Substitutions in a minibinder against a DUF433 domain-containing protein

The binder covers a surface made of a target helix and a neighboring stretch of strands and loops, where exposed nonpolar side chains lie among charged and polar ones. The target is a DUF433 domain-containing protein from an Actinomycetes bacterium, and the binder is a 68-residue protein with three helices. Every structure here is a computer model, and every verdict on binding is a prediction from the modeled interface, not a measurement.

Target sequence: MSRTDLQHRSFRLSKALLERLRRHATTRQSSQTLLVERYIAEGIAMDTYPLILFRDSPVGRRATLEGTRLDVAQVVETIHNEGGSIEGAAAYLSLTPVQVRACVRYFADHRDEVVDYTKRVGAENGRLRAAWEREQAVLV

Starting binder: SRSAEDEFNQVMNEMYQMAAELGNPDGLSGLSDYVSPEEISAVIEKRAPGLPPEEKEKLKKFVEDIAR

A model of the two together, with the target as the first chain:
Amino acid sequence: MSRTDLQHRSFRLSKALLERLRRHATTRQSSQTLLVERYIAEGIAMDTYPLILFRDSPVGRRATLEGTRLDVAQVVETIHNEGGSIEGAAAYLSLTPVQVRACVRYFADHRDEVVDYTKRVGAENGRLRAAWEREQAVLV
Amino acid sequence: SRSAEDEFNQVMNEMYQMAAELGNPDGLSGLSDYVSPEEISAVIEKRAPGLPPEEKEKLKKFVEDIAR
């Protein structure tokens, strides 16, 4: 989110909730503003996009597919690996086409978020793959 | 359509999902405390079916090493 998009709004919230927010922000080494933005955005997204939840990962926050160990980025990547085939991705991931399309709908409206997460995963996978390839070259 | 690189990435993606599910913020480091060699083999069979058996075994050992 660009800093030039920011606006001020005021809300009266319970003292107990605001204290929990403050403590949570401290624990995560984050700001209350960033957490509030995230919580509002995710709440609206979960109300708007069936089957989509949000969870942390070692490389950041991500949109996930309810009831599975899969995230939206992984489903979209699989569609690309399968030549754009919804049915191919569904078969590979053991999902229904409805589940795959739910990820596509979310991706279509949140492309930058999903692409940014995909880049973080891709960078880590590339590092690991380079290490793997170096090890295989020595063992040949 | 699916390359060996695609399958490697899918194995790693699933390992990261396992780490995230277990609440491990450090990525794959230390994941072997929670994930058995058999579970790693199962992920490889599921996500990298196109690899020959000898390559699957080499990949398993690599994943076990980075998960230590």

Substitutions always refer to the binder. Each variant is built on and compared with the baseline, the best design up to that point.

1. E21D/P25T alters Glu21, which forms a salt bridge from the first helix to the target's Arg69, and Pro25, a loop residue that grazes the target's Pro58. Predicted binding is essentially unchanged, and neither substitution is kept. Asp21 pairs with the target's Arg55, Arg62 and Arg69, while Thr25 still only brushes Pro58. The added salt bridges bring no evident net gain.

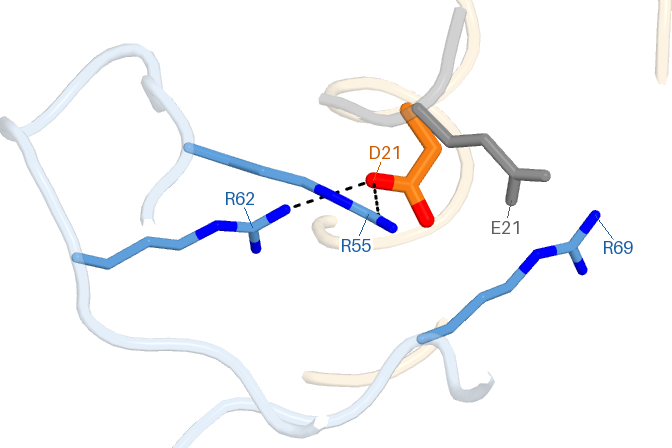
E21D beside the target's Arg55, Arg62 and Arg69, with the old side chain in gray, the new one in orange and target residues in blue. Dashes in these pictures mark polar contacts in a single prediction; the text goes by what most predictions agree on, which may be fewer bonds.

2. D6K reverses the charge of Asp6, which rests on the target's Asn81 from the first helix. The calculation strongly disfavors it, and it is dropped. The variant has no reliable placement on the target. The original contact does not explain so large an effect, although a positive charge may be unwelcome near this arginine-rich surface.

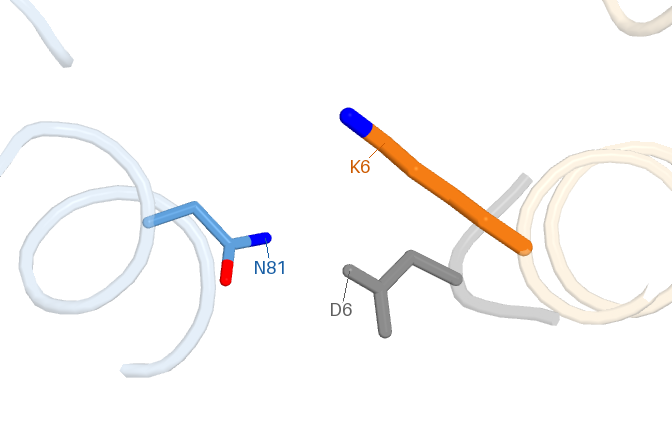
D6K and the target's Asn81.

3. E5Y replaces Glu5, a first-helix residue that lies against the target's Arg129 and forms a salt bridge with it. The variant is a poorer predicted binder and is set aside. Its position on the target is uncertain. Tyrosine can stack on arginine but cannot balance its charge, so loss of the ion pair is a likely cause.

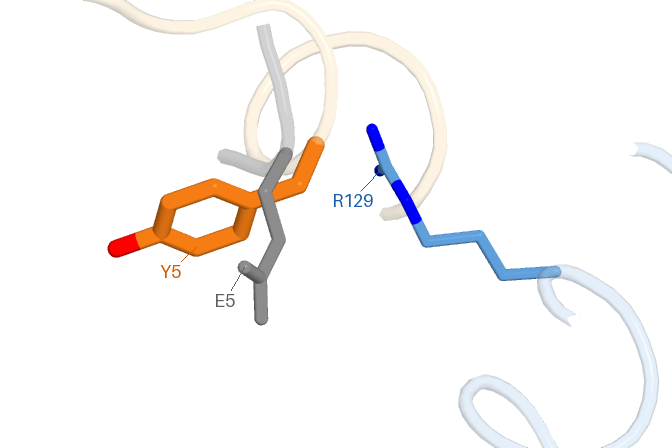
E5Y and the target's Arg129.

4. P25T/D26K changes adjacent loop residues: Pro25, at the edge of the target's Pro58, and Asp26, which has no consistent target contact. The calculation rates the pair about level with the baseline, which stays in place. Thr25 skims the target's Ser57 and Pro58, and Lys26 skims Pro58, contacts probably too light to matter.

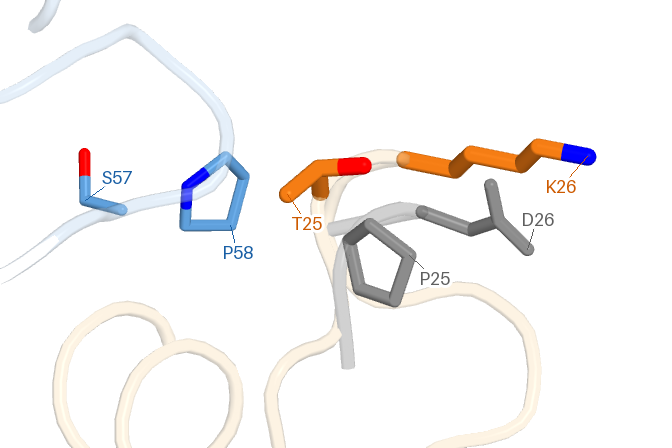
P25T/D26K near the target's Ser57 and Pro58.

5. I66V shortens Ile66, which sits in the third helix against the target's Leu128. This variant is a better predicted binder and becomes the baseline. Val66 meets the same leucine, so the contacts do not explain the gain. The smaller side chain may simply fit more easily while keeping the contact nonpolar.

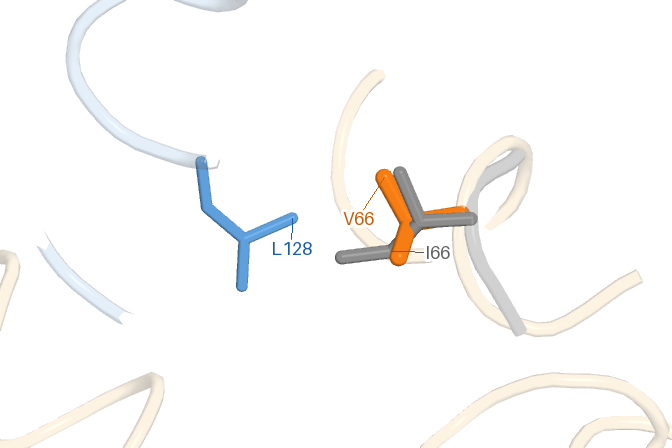
I66V and the target's Leu128.

6. Q17Y replaces Gln17 in the first helix, which hydrogen-bonds to the target's Arg62, Asp71 and Gln74 and leans on Arg69. The substitution is disfavored by the calculation and is not retained. Tyr17 lies against Arg62 and Arg69 and bonds to the backbone of the target's Thr68, while the binder's Phe62 gains contact with the target's Leu128. These contacts apparently fail to replace those of the glutamine amide, which can both donate and accept hydrogen bonds.

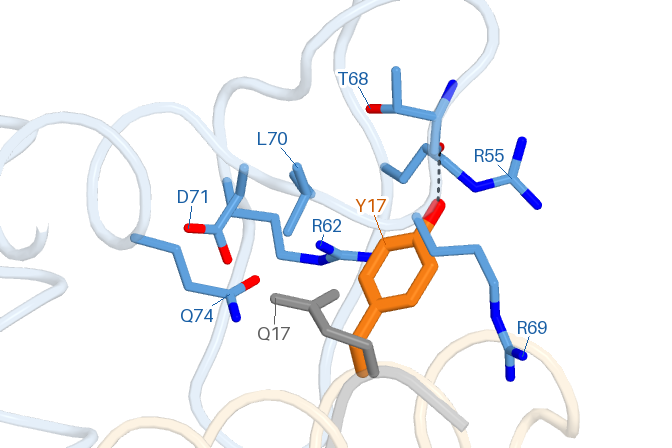
Q17Y among target residues including Arg62, Thr68, Arg69, Asp71 and Gln74.

7. N9D/N24F changes Asn9, hydrogen-bonded from the first helix to the target's Arg129, and Asn24, a loop residue just touching the target's Pro58. The result is a much poorer predicted binder, and the baseline stands. No dependable binding arrangement emerges, so the loss cannot be traced to either substitution.

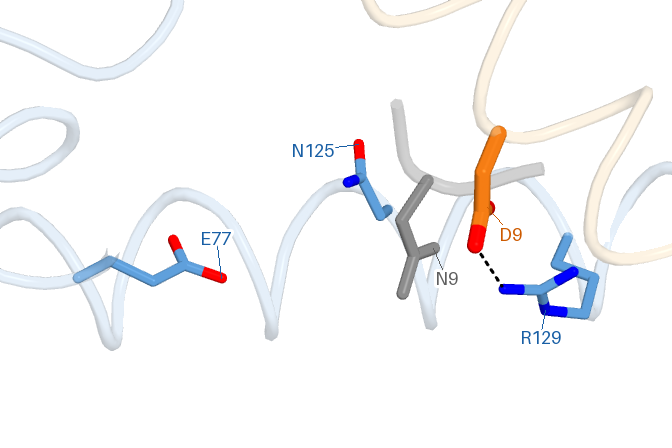
N9D with the target's Glu77, Asn125 and Arg129.

8. E21D/N24F shortens Glu21, which lies along the target's Arg69 and pairs with its charge, and puts a ring in place of Asn24, at the margin of the target's Pro58. The calculation disfavors the combination, and it is discarded. Asp21 now pairs with the target's Arg55 and Arg62 instead of Arg69, and Phe24 only grazes Pro58. The target's Leu128 loses the binder's Met12 and gains its Phe62. The lost contacts may contribute, but the two substitutions cannot be judged separately.

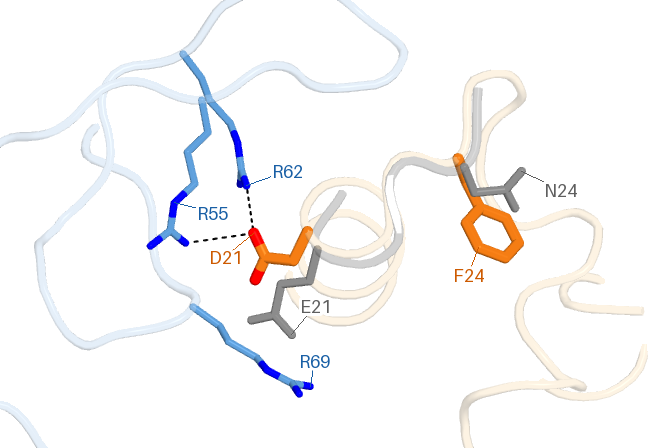
E21D/N24F, shown with the target's Arg55, Arg62 and Arg69.

9. N24F/P25T replaces Asn24, in light contact with the target's Pro58, and Pro25, which has no persistent contact in this baseline. The pair is strongly favored by the calculation and is carried forward. Phe24 brushes the target's Asp56, Ser57 and Pro58, and Thr25 settles against Asp56.

Contacts also shift along the first helix. The binder's Asn9 and Tyr16 engage the target's Asn125, and its Glu14 forms a salt bridge with Arg69, while its Arg2 and Asp6 release the target's Glu82, Tyr92 and Asn81. Removing proline may let the loop adapt and the helix reseat. Neither substitution gave a gain with its earlier partners, so the benefit may depend on having both.

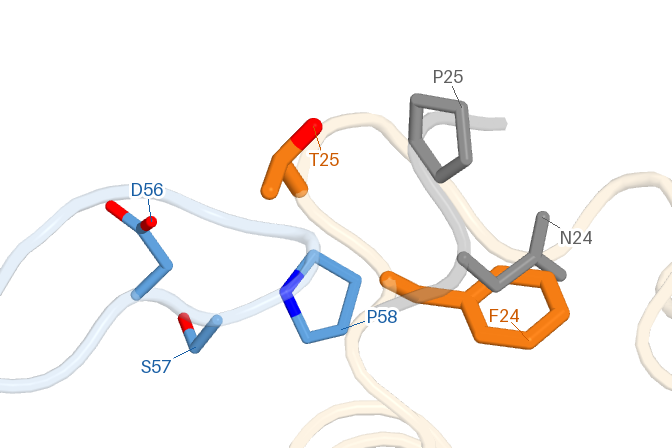
N24F/P25T beside the target's Asp56, Ser57 and Pro58.

10. K58R exchanges one basic residue for another at Lys58, which lies on the target's Trp132 from the third helix. The variant is an equivalent predicted binder, so lysine stays. Arg58 retains the tryptophan contact, reaches the target's Leu139 and hydrogen-bonds to Gln136. These additions lie at the rim of the site, where competition from water may limit their value.

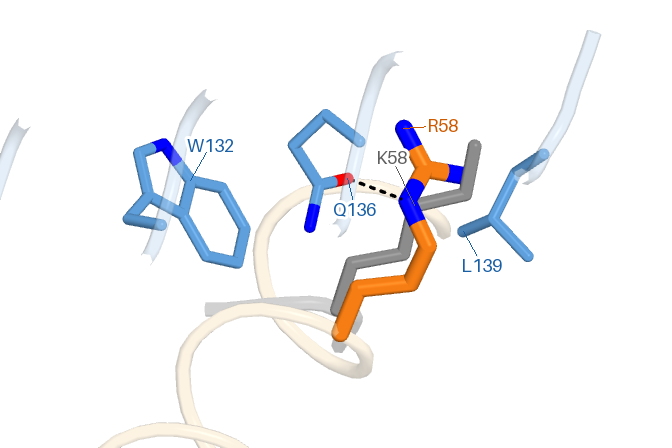
K58R with the target's Trp132, Gln136 and Leu139.

11. N9D/S41A changes Asn9, now resting on the target's Asn125, and Ser41, a second-helix residue with no regular target contact. The calculation favors this variant, which becomes the baseline. Asp9 keeps the Asn125 contact and adds a salt bridge to the target's Arg129. Ala41 stays out of the interface, though alanine may stabilize its helix, so the credit cannot be divided. N9D also appeared in variant 7, which suggests that its value depends on the rest of the binder.

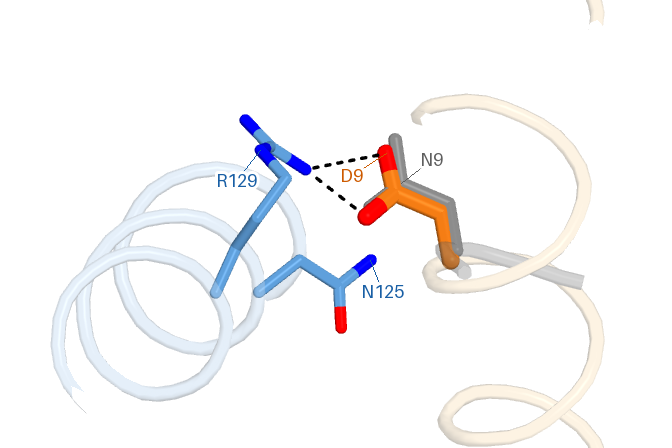
N9D with the target's Asn125 and Arg129.

12. D26N removes the charge from Asp26, which in this baseline lightly touches the target's Ser57 and Pro58. Asparagine makes the design a much poorer predicted binder and is not adopted. Asn26 has the same faint contacts, which leaves the loss unexplained. Lysine was tolerated here in variant 4, so any preference for aspartate may be specific to the present loop.

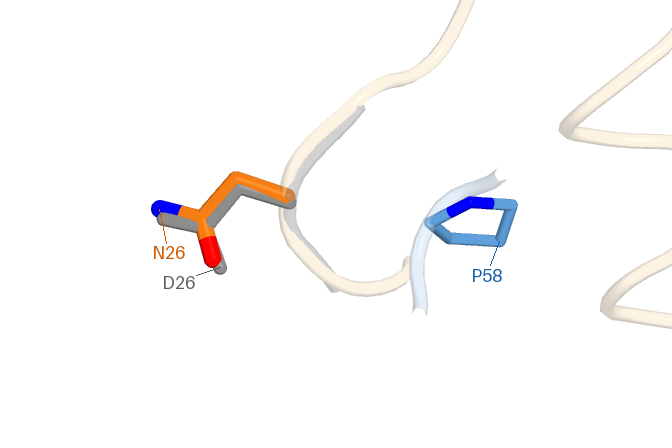
D26N and the target's Pro58.

13. M12T/E21Y replaces Met12, which lies against the target's Leu128, and Glu21, the salt-bridge partner of the target's Arg69. Together they are strongly disfavored by the calculation and are dropped. The model cannot place the binder with confidence. Threonine is shorter than methionine and less suited to a helix, and tyrosine lacks a negative charge, so either could be responsible.

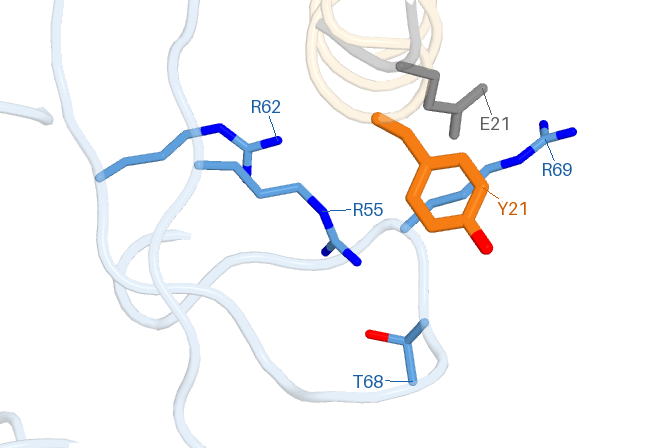
E21Y with the target's Arg55, Arg62, Thr68 and Arg69.

14. F24W/D26M enlarges Phe24, which skirts the target's Asp56, Ser57 and Pro58, and puts a nonpolar chain at Asp26, beside the latter two. The variant is a far poorer predicted binder, leaving the baseline as it is. Its docking is uncertain. A bulkier ring or the loss of aspartate could disturb the loop, the latter being consistent with variant 12.

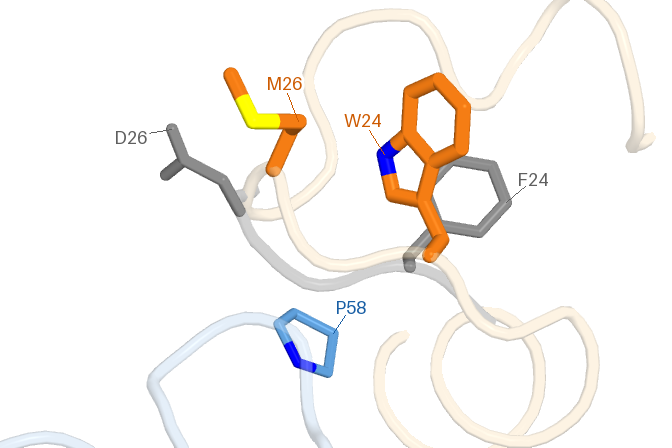
F24W/D26M near the target's Pro58.

15. F8G/A19M alters the first helix at Phe8, which contacts the target's Leu128, Arg129 and Trp132, and at Ala19, which sits against the target's Pro58. The calculation disfavors the pair by a wide margin, and neither is kept. No well-defined complex results. Glycine removes a large nonpolar contact and tends to weaken helices, while methionine may crowd Pro58; the two effects are not separated.

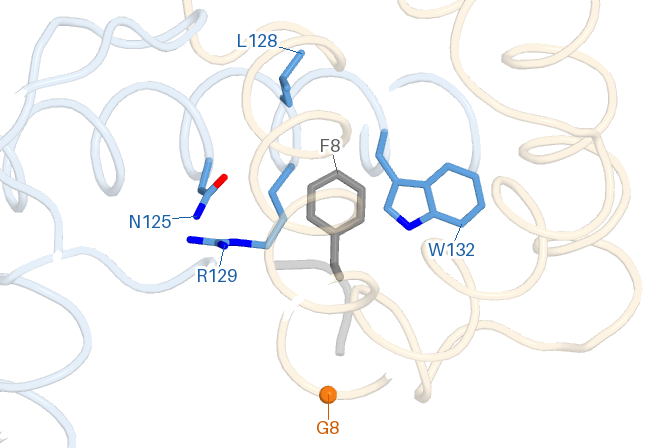
F8G, with the variant laid onto the earlier design's pose, beside the target's Asn125, Leu128, Arg129 and Trp132.

16. Q17I/E21K changes two residues that contact the target's Arg69. Gln17 lies against it and hydrogen-bonds to its backbone and to the target's Arg62, while Glu21 pairs with its charge. This is a poorer predicted binder and is passed over. The binder adopts a different pose, with Ile17 on the target's Gln74 and Lys21 bonded to the backbone of Tyr92. Isoleucine cannot form side-chain hydrogen bonds and lysine would repel the arginines, which plausibly accounts for the move.

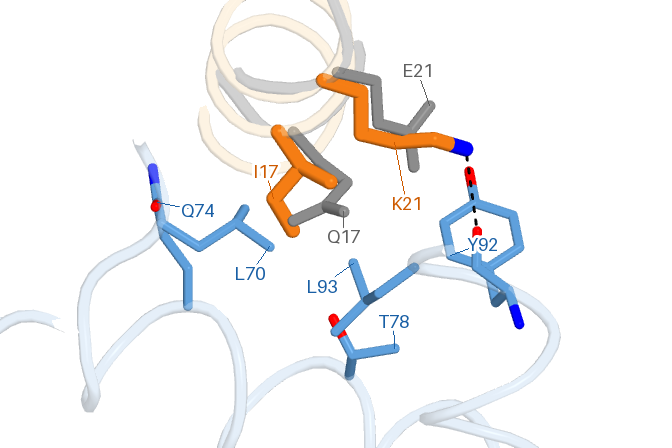
Q17I/E21K, with the old binder laid onto the new pose, near the target's Leu70, Gln74, Thr78, Tyr92 and Leu93.

17. G27L adds a side chain at Gly27, a loop residue whose backbone hydrogen-bonds to that of the target's Pro58. Leucine is heavily disfavored by the calculation, and glycine remains. The variant finds no convincing position on the target. Glycine probably allows a close approach or a backbone conformation that leucine cannot match.

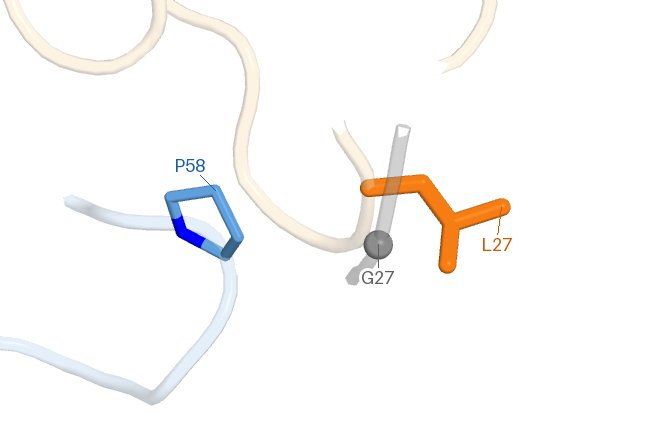
G27L and the target's Pro58.

18. D9N/T25P restores two starting residues in place of Asp9, which contacts the target's Asn125 and Arg129, and Thr25, which rests on the target's Asp56. The reversion is a much poorer predicted binder and is not kept. Asn9 offers Arg129 a hydrogen bond instead of a salt bridge, and Pro25 merely grazes the target's Pro58. The binder's Tyr16 loses the target's Val59 and Asn125, and its Arg2 returns to Glu82 and Tyr92. This partly undoes the shift in variant 9 and suggests that Phe24 cannot sustain that arrangement by itself.

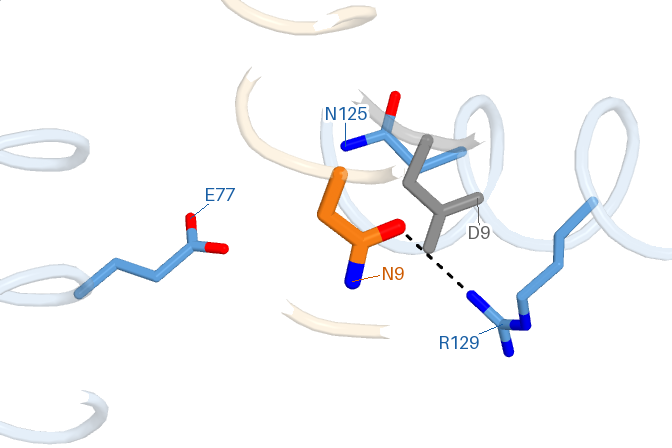
D9N with the target's Glu77, Asn125 and Arg129.

The best design overall is variant 11, which carries N9D/N24F/P25T/S41A/I66V. It is a far better predicted binder than the starting design, and its interface is modeled with confidence.

Final binder: SRSAEDEFDQVMNEMYQMAAELGFTDGLSGLSDYVSPEEIAAVIEKRAPGLPPEEKEKLKKFVEDVAR

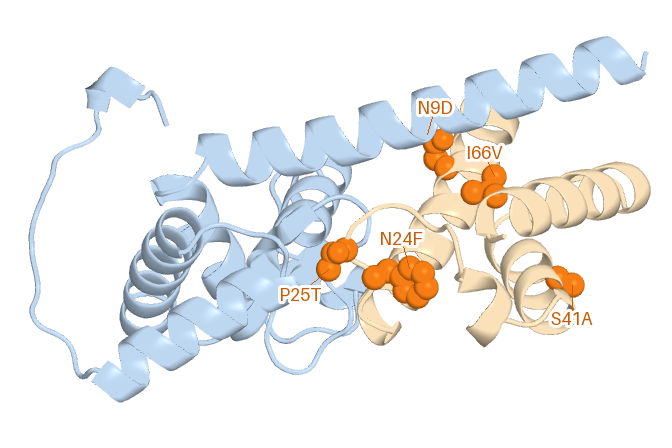
The final complex, with the target in pale blue, the binder in pale orange and side chains that differ from the start as orange spheres.

The predictions favor a binder that covers the target's Leu128 and Trp132 with nonpolar side chains, supplied here by Phe8, Met12, Leu59, Phe62 and a compact Val66. Around this patch they favor acidic residues facing the target's arginines: Glu5 and Asp9 at Arg129, and Glu14 and Glu21 at Arg69. The binder's Gln17 provides hydrogen bonds near Arg62 and Arg69, and its Asn13 and Tyr16 bond to the target's Asn125. Against the target's Asp56 to Pro58, the preferred loop combines Phe24 and Thr25 with Asp26 and Gly27. Several of these preferences rest on paired substitutions or modeled contacts alone.

The calculations argue against lysine at binder position 6, tyrosine at 5 or 17, asparagine at 26 in the final loop, and a bulky side chain at 27. They also disfavor the combinations that remove the acid at 21 or cut back the nonpolar residues at 8 and 12. Extra contacts at the rim, such as those of Arg58, bring no predicted advantage.